# Shaping a nanobody to a Uma2 family endonuclease

The nanobody covers a largely hydrophobic surface on a Uma2 family endonuclease from Streptomyces, formed by a helix, several strands and nearby loops. All structures here come from modelling, and every effect on binding is a prediction drawn from those interfaces, not a measurement.

Target, possibly a single domain: MSVAEEHTGVITQDDFEELARVGYRIHEAIRLEFVNGKIGVKKLPDGDHGRMIIRLAQKCLQQTQGLWLHQGQGLRVGPYRSGNAIPDAVLAPDDAFEGQSDWPEPDAVLMVVEVTSWDSDTNQRDRIDKPRAYAETGIPVYLLVDRDNHELRVHWGPANGSTS

Starting nanobody: QVQLQESGGGLVQPGGSLRLSCIASGRTSRIILMGWFRQVPGKERTFVSGIIWVFDLIYYVNSVKGRFTISRDRAKNTVYLQMNSLKPEDTAVYYCAAYTTSERPMYWGQGTQVTVSS

This is the structural model for those sequences.
Amino acid sequence: MSVAEEHTGVITQDDFEELARVGYRIHEAIRLEFVNGKIGVKKLPDGDHGRMIIRLAQKCLQQTQGLWLHQGQGLRVGPYRSGNAIPDAVLAPDDAFEGQSDWPEPDAVLMVVEVTSWDSDTNQRDRIDKPRAYAETGIPVYLLVDRDNHELRVHWGPANGSTS
Amino acid sequence: QVQLQESGGGLVQPGGSLRLSCIASGRTSRIILMGWFRQVPGKERTFVSGIIWVFDLIYYVNSVKGRFTISRDRAKNTVYLQMNSLKPEDTAVYYCAAYTTSERPMYWGQGTQVTVSS
């Protein structure tokens, strides 16, 4: 059992961000998320995960000017920007996060990319909670890369076809 | 601003084919995604197929996989939808759409009618 199932007492976003900062200072591989009121650990990428992200980044550089596929960038997300997520990659202007805190507001974000991990504990967060949080943030595009099937799931924000 | 112009719709018998085109003009360097939606009167627009422009990746809704093929001509800023094995349920107005980096992120064409008559 790698995932805690009980809710702790009330933790504020400020408390979470301080906890995340302390964790990173202890070891830079410690990456925490705060989604749907729950603290989760962002898993380290494996080689296949990294290759997929690098391929997308290479395409981005080939296809655009001034946009980067930022990796390891935390964002404030969810309703009222009260959550904290670390997408596998973030499409935004190359200078979007210069001089910003570890958890900038996501206003310049054009697309979030997540590559799935097979794990029952992270499956809820990666396939349901985070996509919902990104949509509630107003991030217009969410791309889920299913590495097991080479499938893509794309959520085009509120303007995507489901409205008229 | 980006302007989108569709063409290629029409009347076709079941099993037939049509090729839709969508030409983008204006600030096309700001395009992130382009794709096709369709709408049946009285229903919401639904996604059909798209190209994630920045990654050169293609995406289809399940109901059209194997029958429809999306492609692009980068030099002409044009996206095509080759529709094969058409069925009466494919009858709809097809809209080209583009998501961009501008303050108005979503642009739509005027639509082109596709009718598959039985």
């Amino acid at each position: 059992m790698s995932v805690a199932e009980e809710h702790t007492g009330v933790i504020t976003q400020d408390d979470f961000e301080e906890l995340a900062r302390v964790g990173y200072r202890i070891h830079e591989a410690i990456r925490l998320e705060f989604v749907n009121g729950k603290i989760g650990v962002k898993k380290l990428p494996d080689g296949d995960h990294g290759r997929m992200i690098i391929r997308l980044a290479q395409k981005c550089l080939q296809q655009t000017q001034g946009l980067w596929l930022h990796q390891g960038q935390g964002l404030r997300v969810g309703p009222y920007r009260s959550g904290n997520a670390i997408p596998d990659a973030v499409l935004a202007p190359d200078d979007a996060f210069e001089g910003q805190s570890d958890w900038p507001e996501p206003d310049a974000v054009l697309m979030v990319v997540e590559v799935t991990s097979w794990d029952s504990d992270t499956n809820q967060r990666d396939r349901i909670d985070k996509p919902r949080a990104y949509a509630e943030t107003g991030i217009p595009v969410y791309l889920l890369v299913d590495r097991d099937n080479h499938e893509l799931r794309v959520h085009w924000g509120p303007a995507n076809g489901s409205t008229s | 601003q980006v302007q989108l112009q569709e063409s290629g719709g029409g009347l076709v018998q079941p099993g037939g084919s049509l090729r839709l085109s969508c030409i983008a003009s204006g600030r096309t360097s700001r395009i992130i995604l382009m794709g096709w939606f369709r709408q049946v009167p009285g229903k919401e627009r639904t996604f059909v197929s798209g190209i994630i422009w920045v990654f050169d990746l293609i995406y289809y809704v399940n109901s059209v996989k194997g029958r429809f093929t999306i492609s692009r001509d980068r030099a002409k800023n044009t996206v095509y939808l080759q529709m094969n094995s058409l069925k009466p349920e494919d009858t709809a107005v097809y809209y080209c759409a583009a998501y961009t980096t501008s303050e108005r992120p979503m642009y739509w064409g005027q639509g082109t009618q596709v009718t598959v008559s039985s």

Numbering is sequential along each chain and follows no antibody scheme. Residues belong to the binder unless marked as the target's. Each trial alters the incumbent, the best design so far, and its changes are dropped unless the variant takes that place.

## I52N+Y59L

In CDR2, I52 rests on target L143, and Y59 on target L152 and V154. What follows when they become asparagine and leucine?

The pair is predicted to impair binding severely, leaving no reliable pose. An amide may be poorly suited to this nonpolar patch, though losing the tyrosine ring could also contribute.

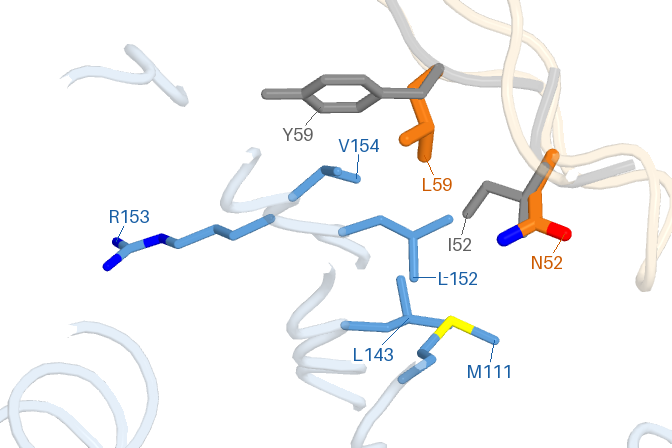
I52N+Y59L near target L143, L152 and V154, with old side chains gray, new ones orange and target residues blue. These views use one predicted model apiece and draw its polar contacts as dashes; the text counts only contacts that most of the models share.

## Y59G+Y99R

Y59 covers target L152 and V154, while Y99 in CDR3 meets target P140 and V141. How do glycine and arginine compare?

Predicted binding is greatly impaired, and the nanobody has no clear placement. Glycine removes a packing side chain and arginine brings charge to a hydrophobic spot, so either may be responsible.

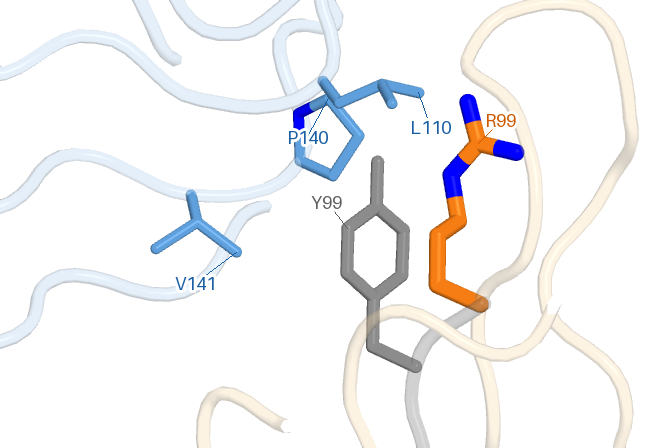
Y99R beside target L110, P140 and V141.

## L33M+F55V+D56S

L33 in CDR1 touches target V141 and W156. In CDR2, F55 sits among target L56, C60, L69, M111, V113 and L143, and D56 grazes target K59. What do methionine, valine and serine do here?

Together they are predicted to impair binding sharply. No dependable complex emerges, perhaps because valine is too short for the phenylalanine's pocket, although that change is not isolated.

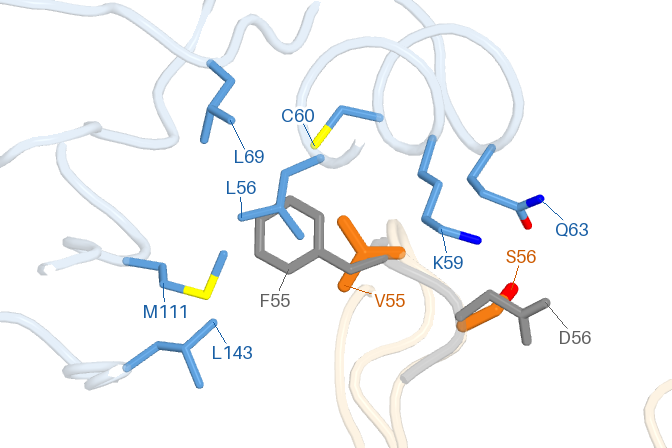
F55V+D56S with target L56, K59, C60, L69, M111 and L143.

## M34S+W53I

M34 in CDR1 only brushes target W156, as W53 in CDR2 does target Q63. What is the effect of serine and isoleucine?

These changes are predicted to improve binding, and both are carried forward. Each position stays marginal, while T101 in CDR3 gains contact with target L67. Smaller side chains may let the loops settle differently, but the local contacts offer no explanation.

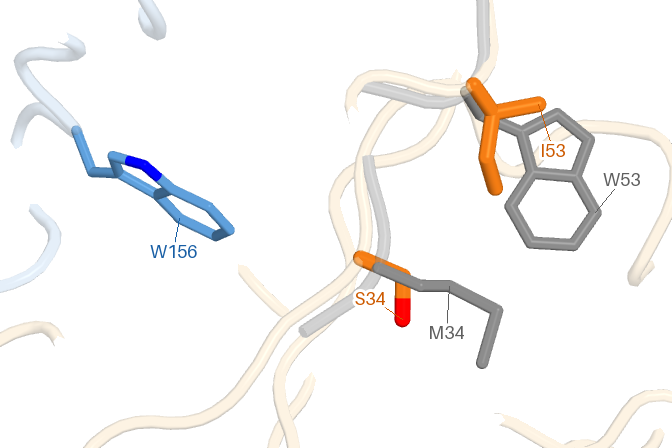
M34S+W53I shown with target W156.

## G35S+F55R+R104K

G35 in CDR1 skims target W156, F55 fills its hydrophobic pocket, and R104 in CDR3 has no lasting partner. How does the design fare with serine, arginine and lysine, respectively?

A large impairment of binding is predicted, with no trustworthy pose. Burying arginine's charge among nonpolar side chains is the likeliest cost, though the other changes cannot be cleared.

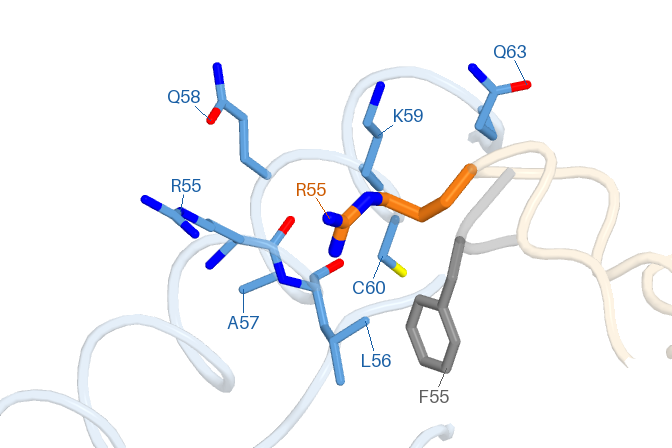
F55R overlaid on the incumbent's pose, near target L56, K59, C60 and Q63.

## S34I+Y99L+R104K

S34 lightly touches target W156, and R104 remains unengaged. Y99 lies against target P140 and V141 and hydrogen-bonds to the backbone of target P140 and G157. What happens with isoleucine at 34, leucine at 99 and lysine at 104?

Binding is predicted to improve, making this the incumbent. L99 keeps the packing without the hydrogen bonds, which suggests that nonpolar contact suffices here. I34 and K104 have no steady target partner.

Elsewhere, I32, F47 and D56 gain contact with target L67, V154 and K59, respectively, while I52, L57 and R74 lose theirs with target L143, L152 and Q63. No single change can take the credit.

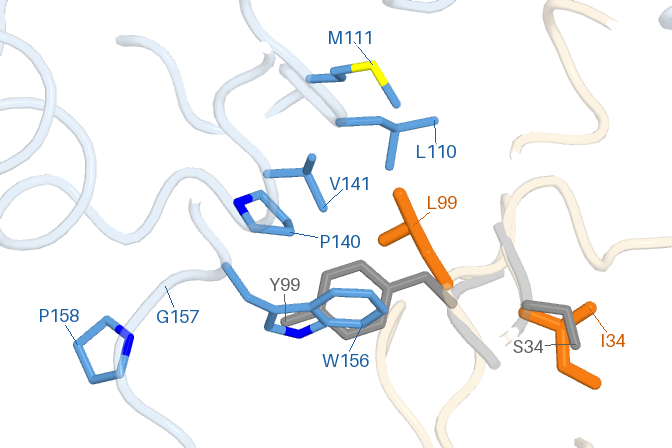
S34I+Y99L near target P140, V141, W156 and G157.

## I32D+L99W

I32 in CDR1 leans on target L67 and L110, and L99 on target P140 and V141. What comes of aspartate and tryptophan?

They are predicted to impair binding heavily, and the pose becomes uncertain. Aspartate would shed water without finding a charged partner among the leucines, and tryptophan may be too broad for its site.

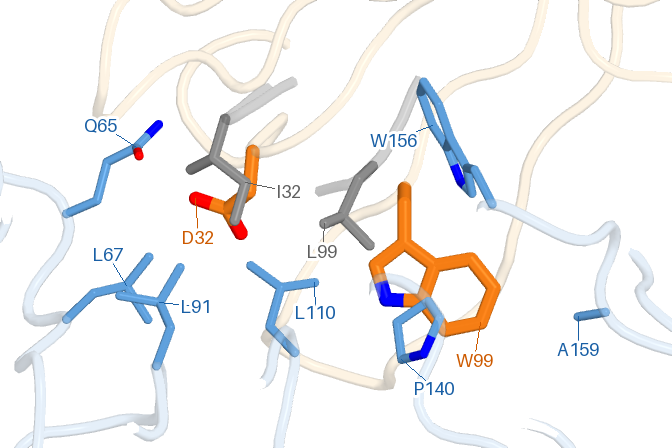
I32D+L99W with target L67, L110, P140 and W156.

## V54Y+F55W+L99W

V54 in CDR2 shares a backbone hydrogen bond with target C60 and nestles against it and target T64 and L91. F55 occupies its pocket, and L99 meets target P140 and V141. What if tyrosine and two tryptophans replace them?

Modelled binding is greatly impaired, with no convincing placement. All three side chains grow, so crowding is a plausible cause.

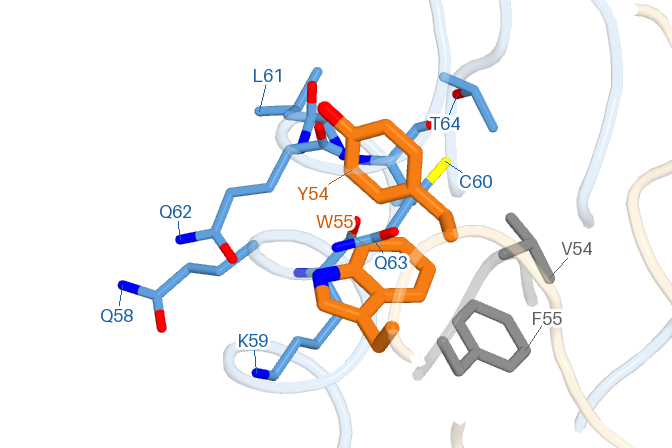
V54Y+F55W overlaid on the incumbent's pose, beside target K59, C60, Q63 and T64.

## F55S+Y59F

F55 contacts target L56, L69, M111, V113 and L143, while Y59 lies along target L152, R153 and V154. How do serine and phenylalanine perform?

This combination is predicted to impair binding severely. The nanobody adopts a different pose, with S55 just reaching target M52 and R55, and F59 against target V145, H150, E151 and L152. Removing the ring at 55 probably takes away an anchor, a larger chemical step than losing the hydroxyl at 59.

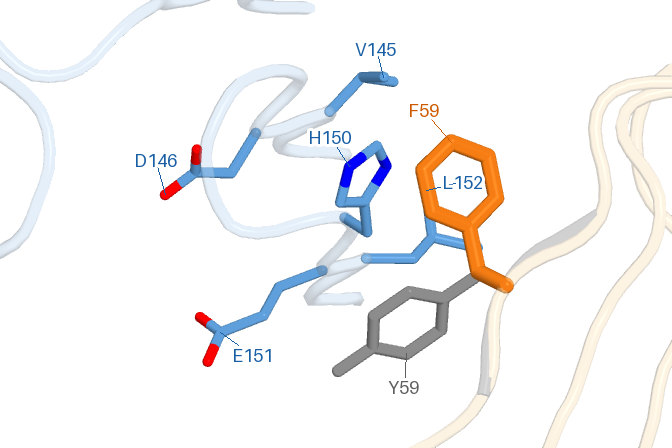
Y59F near target V145, H150, E151 and L152, with the incumbent overlaid on the variant's pose.

## L33Y+V54I

L33 presses on target V141 and W156, and V54 on target C60, T64 and L91. Where do tyrosine and isoleucine leave the design?

It falls far behind, with binding predicted to be strongly impaired. I54 keeps valine's contacts, but Y33 holds only target W156. I32 loses target L67 and A97 loses target W156, although I52 regains target L143. Extra bulk may strain the fit, but these modest shifts do not explain so large a drop.

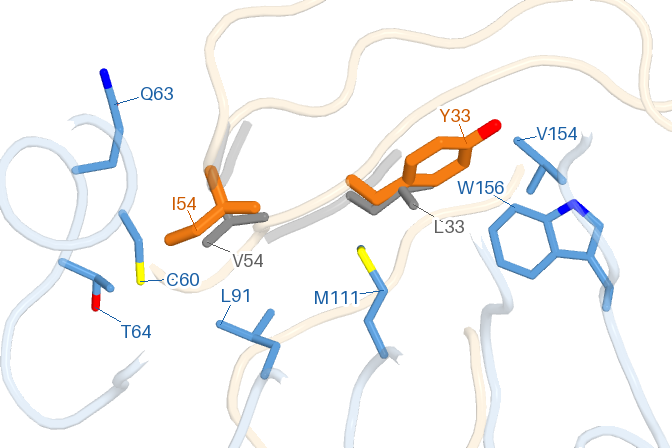
L33Y+V54I with target C60, T64, L91 and W156.

## L33I+P105K

L33 again starts against target V141 and W156, while P105 in CDR3 grazes target L110 and P140. What do isoleucine and lysine bring?

The pair is predicted to improve binding and joins the incumbent. I33 keeps target W156, and K105 only brushes target S164. Neighboring K104 now rests on target P140 and hydrogen-bonds to the backbone of target D107.

Replacing proline may free CDR3 to make these contacts, though the two changes are not separated. The gain comes despite positions 33 and 99 losing target V141, and I32 losing target L67.

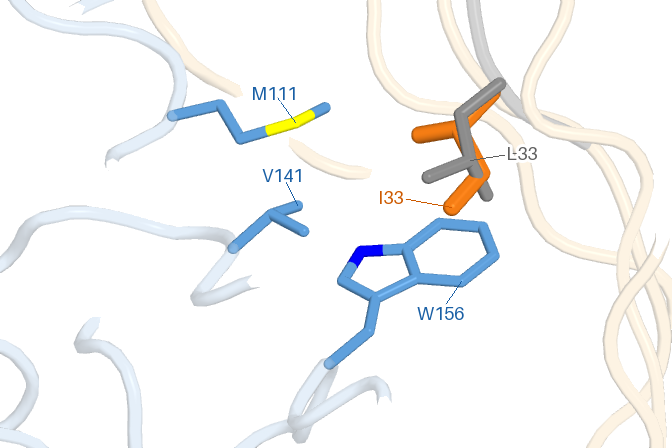
L33I beside target M111, V141 and W156.

## Y59I+K105N

Y59 spans target L152, R153 and V154, and K105 scarcely reaches target S164. How do isoleucine and asparagine compare?

Predicted binding is essentially unchanged, so the incumbent stays. I59 retains target L152 and V154, N105 has no steady partner, and a few contacts shift elsewhere. An aliphatic side chain can apparently do much of tyrosine's work at 59.

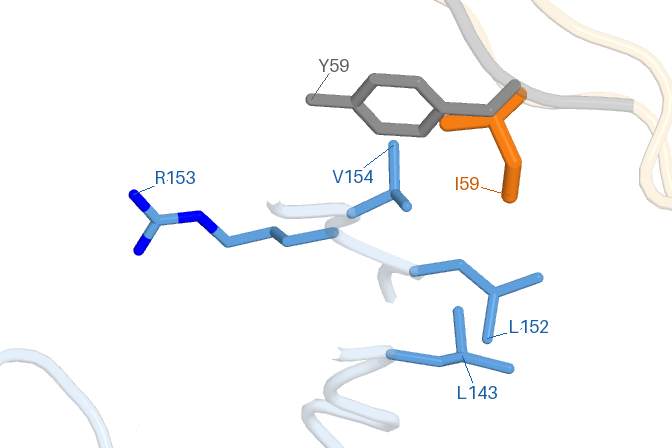
Y59I with target L143, L152, R153 and V154.

## Y59S+L99A

Y59 covers target L152 through V154, and L99 now touches target P140 and W156. What results from serine and alanine?

The changes are predicted to impair binding. S59 touches target L152 and hydrogen-bonds to its backbone, while A99 merely grazes target V141. The new bond probably cannot repay the nonpolar contact lost at both sites.

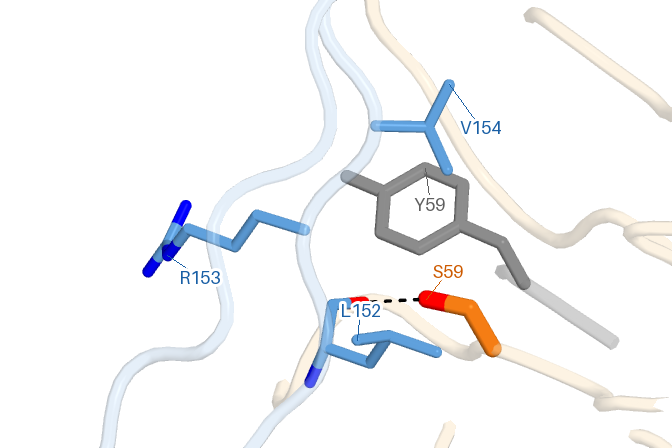
Y59S beside target L152, R153 and V154.

## I33P+D56G+T101S

I33 meets target W156, D56 forms a salt bridge with target K59, and T101 lies against target L67 and L110. What happens with proline, glycine and serine?

Impaired binding is the prediction. P33 reaches target V141 as well as W156, but G56 loses the salt bridge and S101 loses target L67. Framework F47 also parts from target V154 and W156. These losses plausibly outweigh the contacts gained.

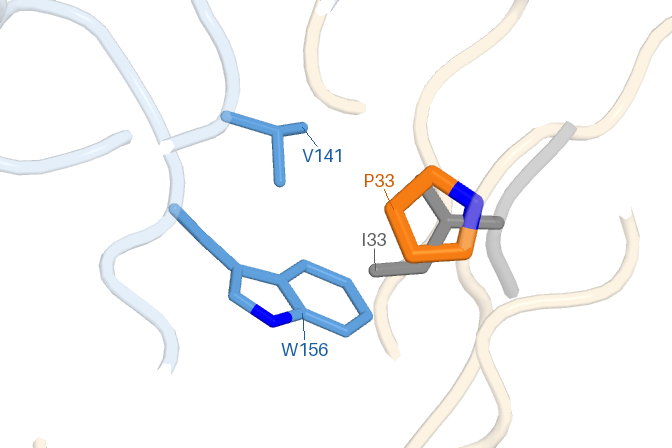
I33P with target V141 and W156.

## I34L+I52T

I34 sits at the fringe of target W156, and I52 only skims target M111, L143 and V154. What is the effect of leucine and threonine?

They are predicted to impair binding greatly, and no reliable pose remains. Such light contacts do not explain this. Both polar replacements tried at 52 accompany a lost pose, hinting that isoleucine supports CDR2 or shields the nonpolar patch, but neither is tested alone.

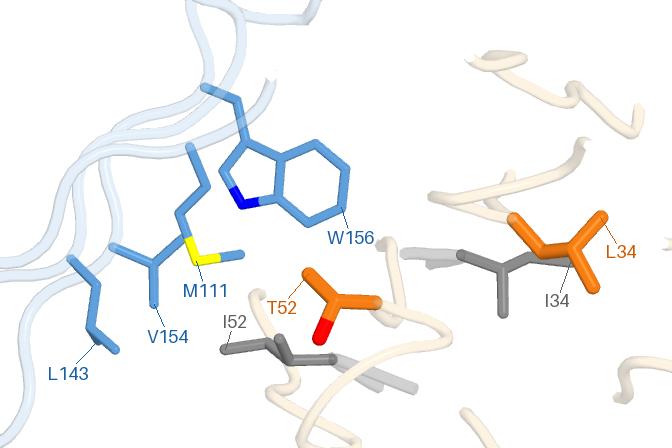
I34L+I52T near target M111, L143, V154 and W156.

## The resulting design: L33I+M34I+W53I+Y99L+R104K+P105K

The best design overall is the incumbent established by L33I+P105K. Its interface is modelled with confidence, and its predicted binding is far better than the starting nanobody's.

Final nanobody: QVQLQESGGGLVQPGGSLRLSCIASGRTSRIIIIGWFRQVPGKERTFVSGIIIVFDLIYYVNSVKGRFTISRDRAKNTVYLQMNSLKPEDTAVYYCAALTTSEKKMYWGQGTQVTVSS

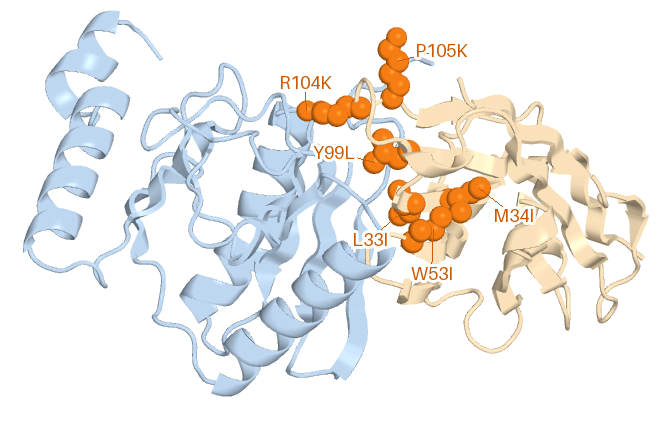
The whole final complex, with the target pale blue, the binder pale orange and side chains that differ from the start as orange spheres.

## What this target wants from a binder

The predictions favor closely fitted hydrophobic side chains, although every trial combines changes and each preference is therefore an inference. In CDR2, they favor phenylalanine at 55 for the pocket, compact valine at 54 against the helix, isoleucine at 52, and tyrosine or isoleucine at 59. I33, L99 and framework F37 and F47 gather around target W156, while I32 and T101 cover target L110.

Polar contacts complete the modelled interface: D56 pairs with target K59, and K104 bonds to the backbone of target D107 and V109, perhaps helped by the absence of proline at 105.

The predictions argue against charge at 32, 55 or 99, polar residues at 52, and small side chains at 55, 59 or 99. They also disfavor extra bulk at 33, 54 or 55, and tryptophan at 99.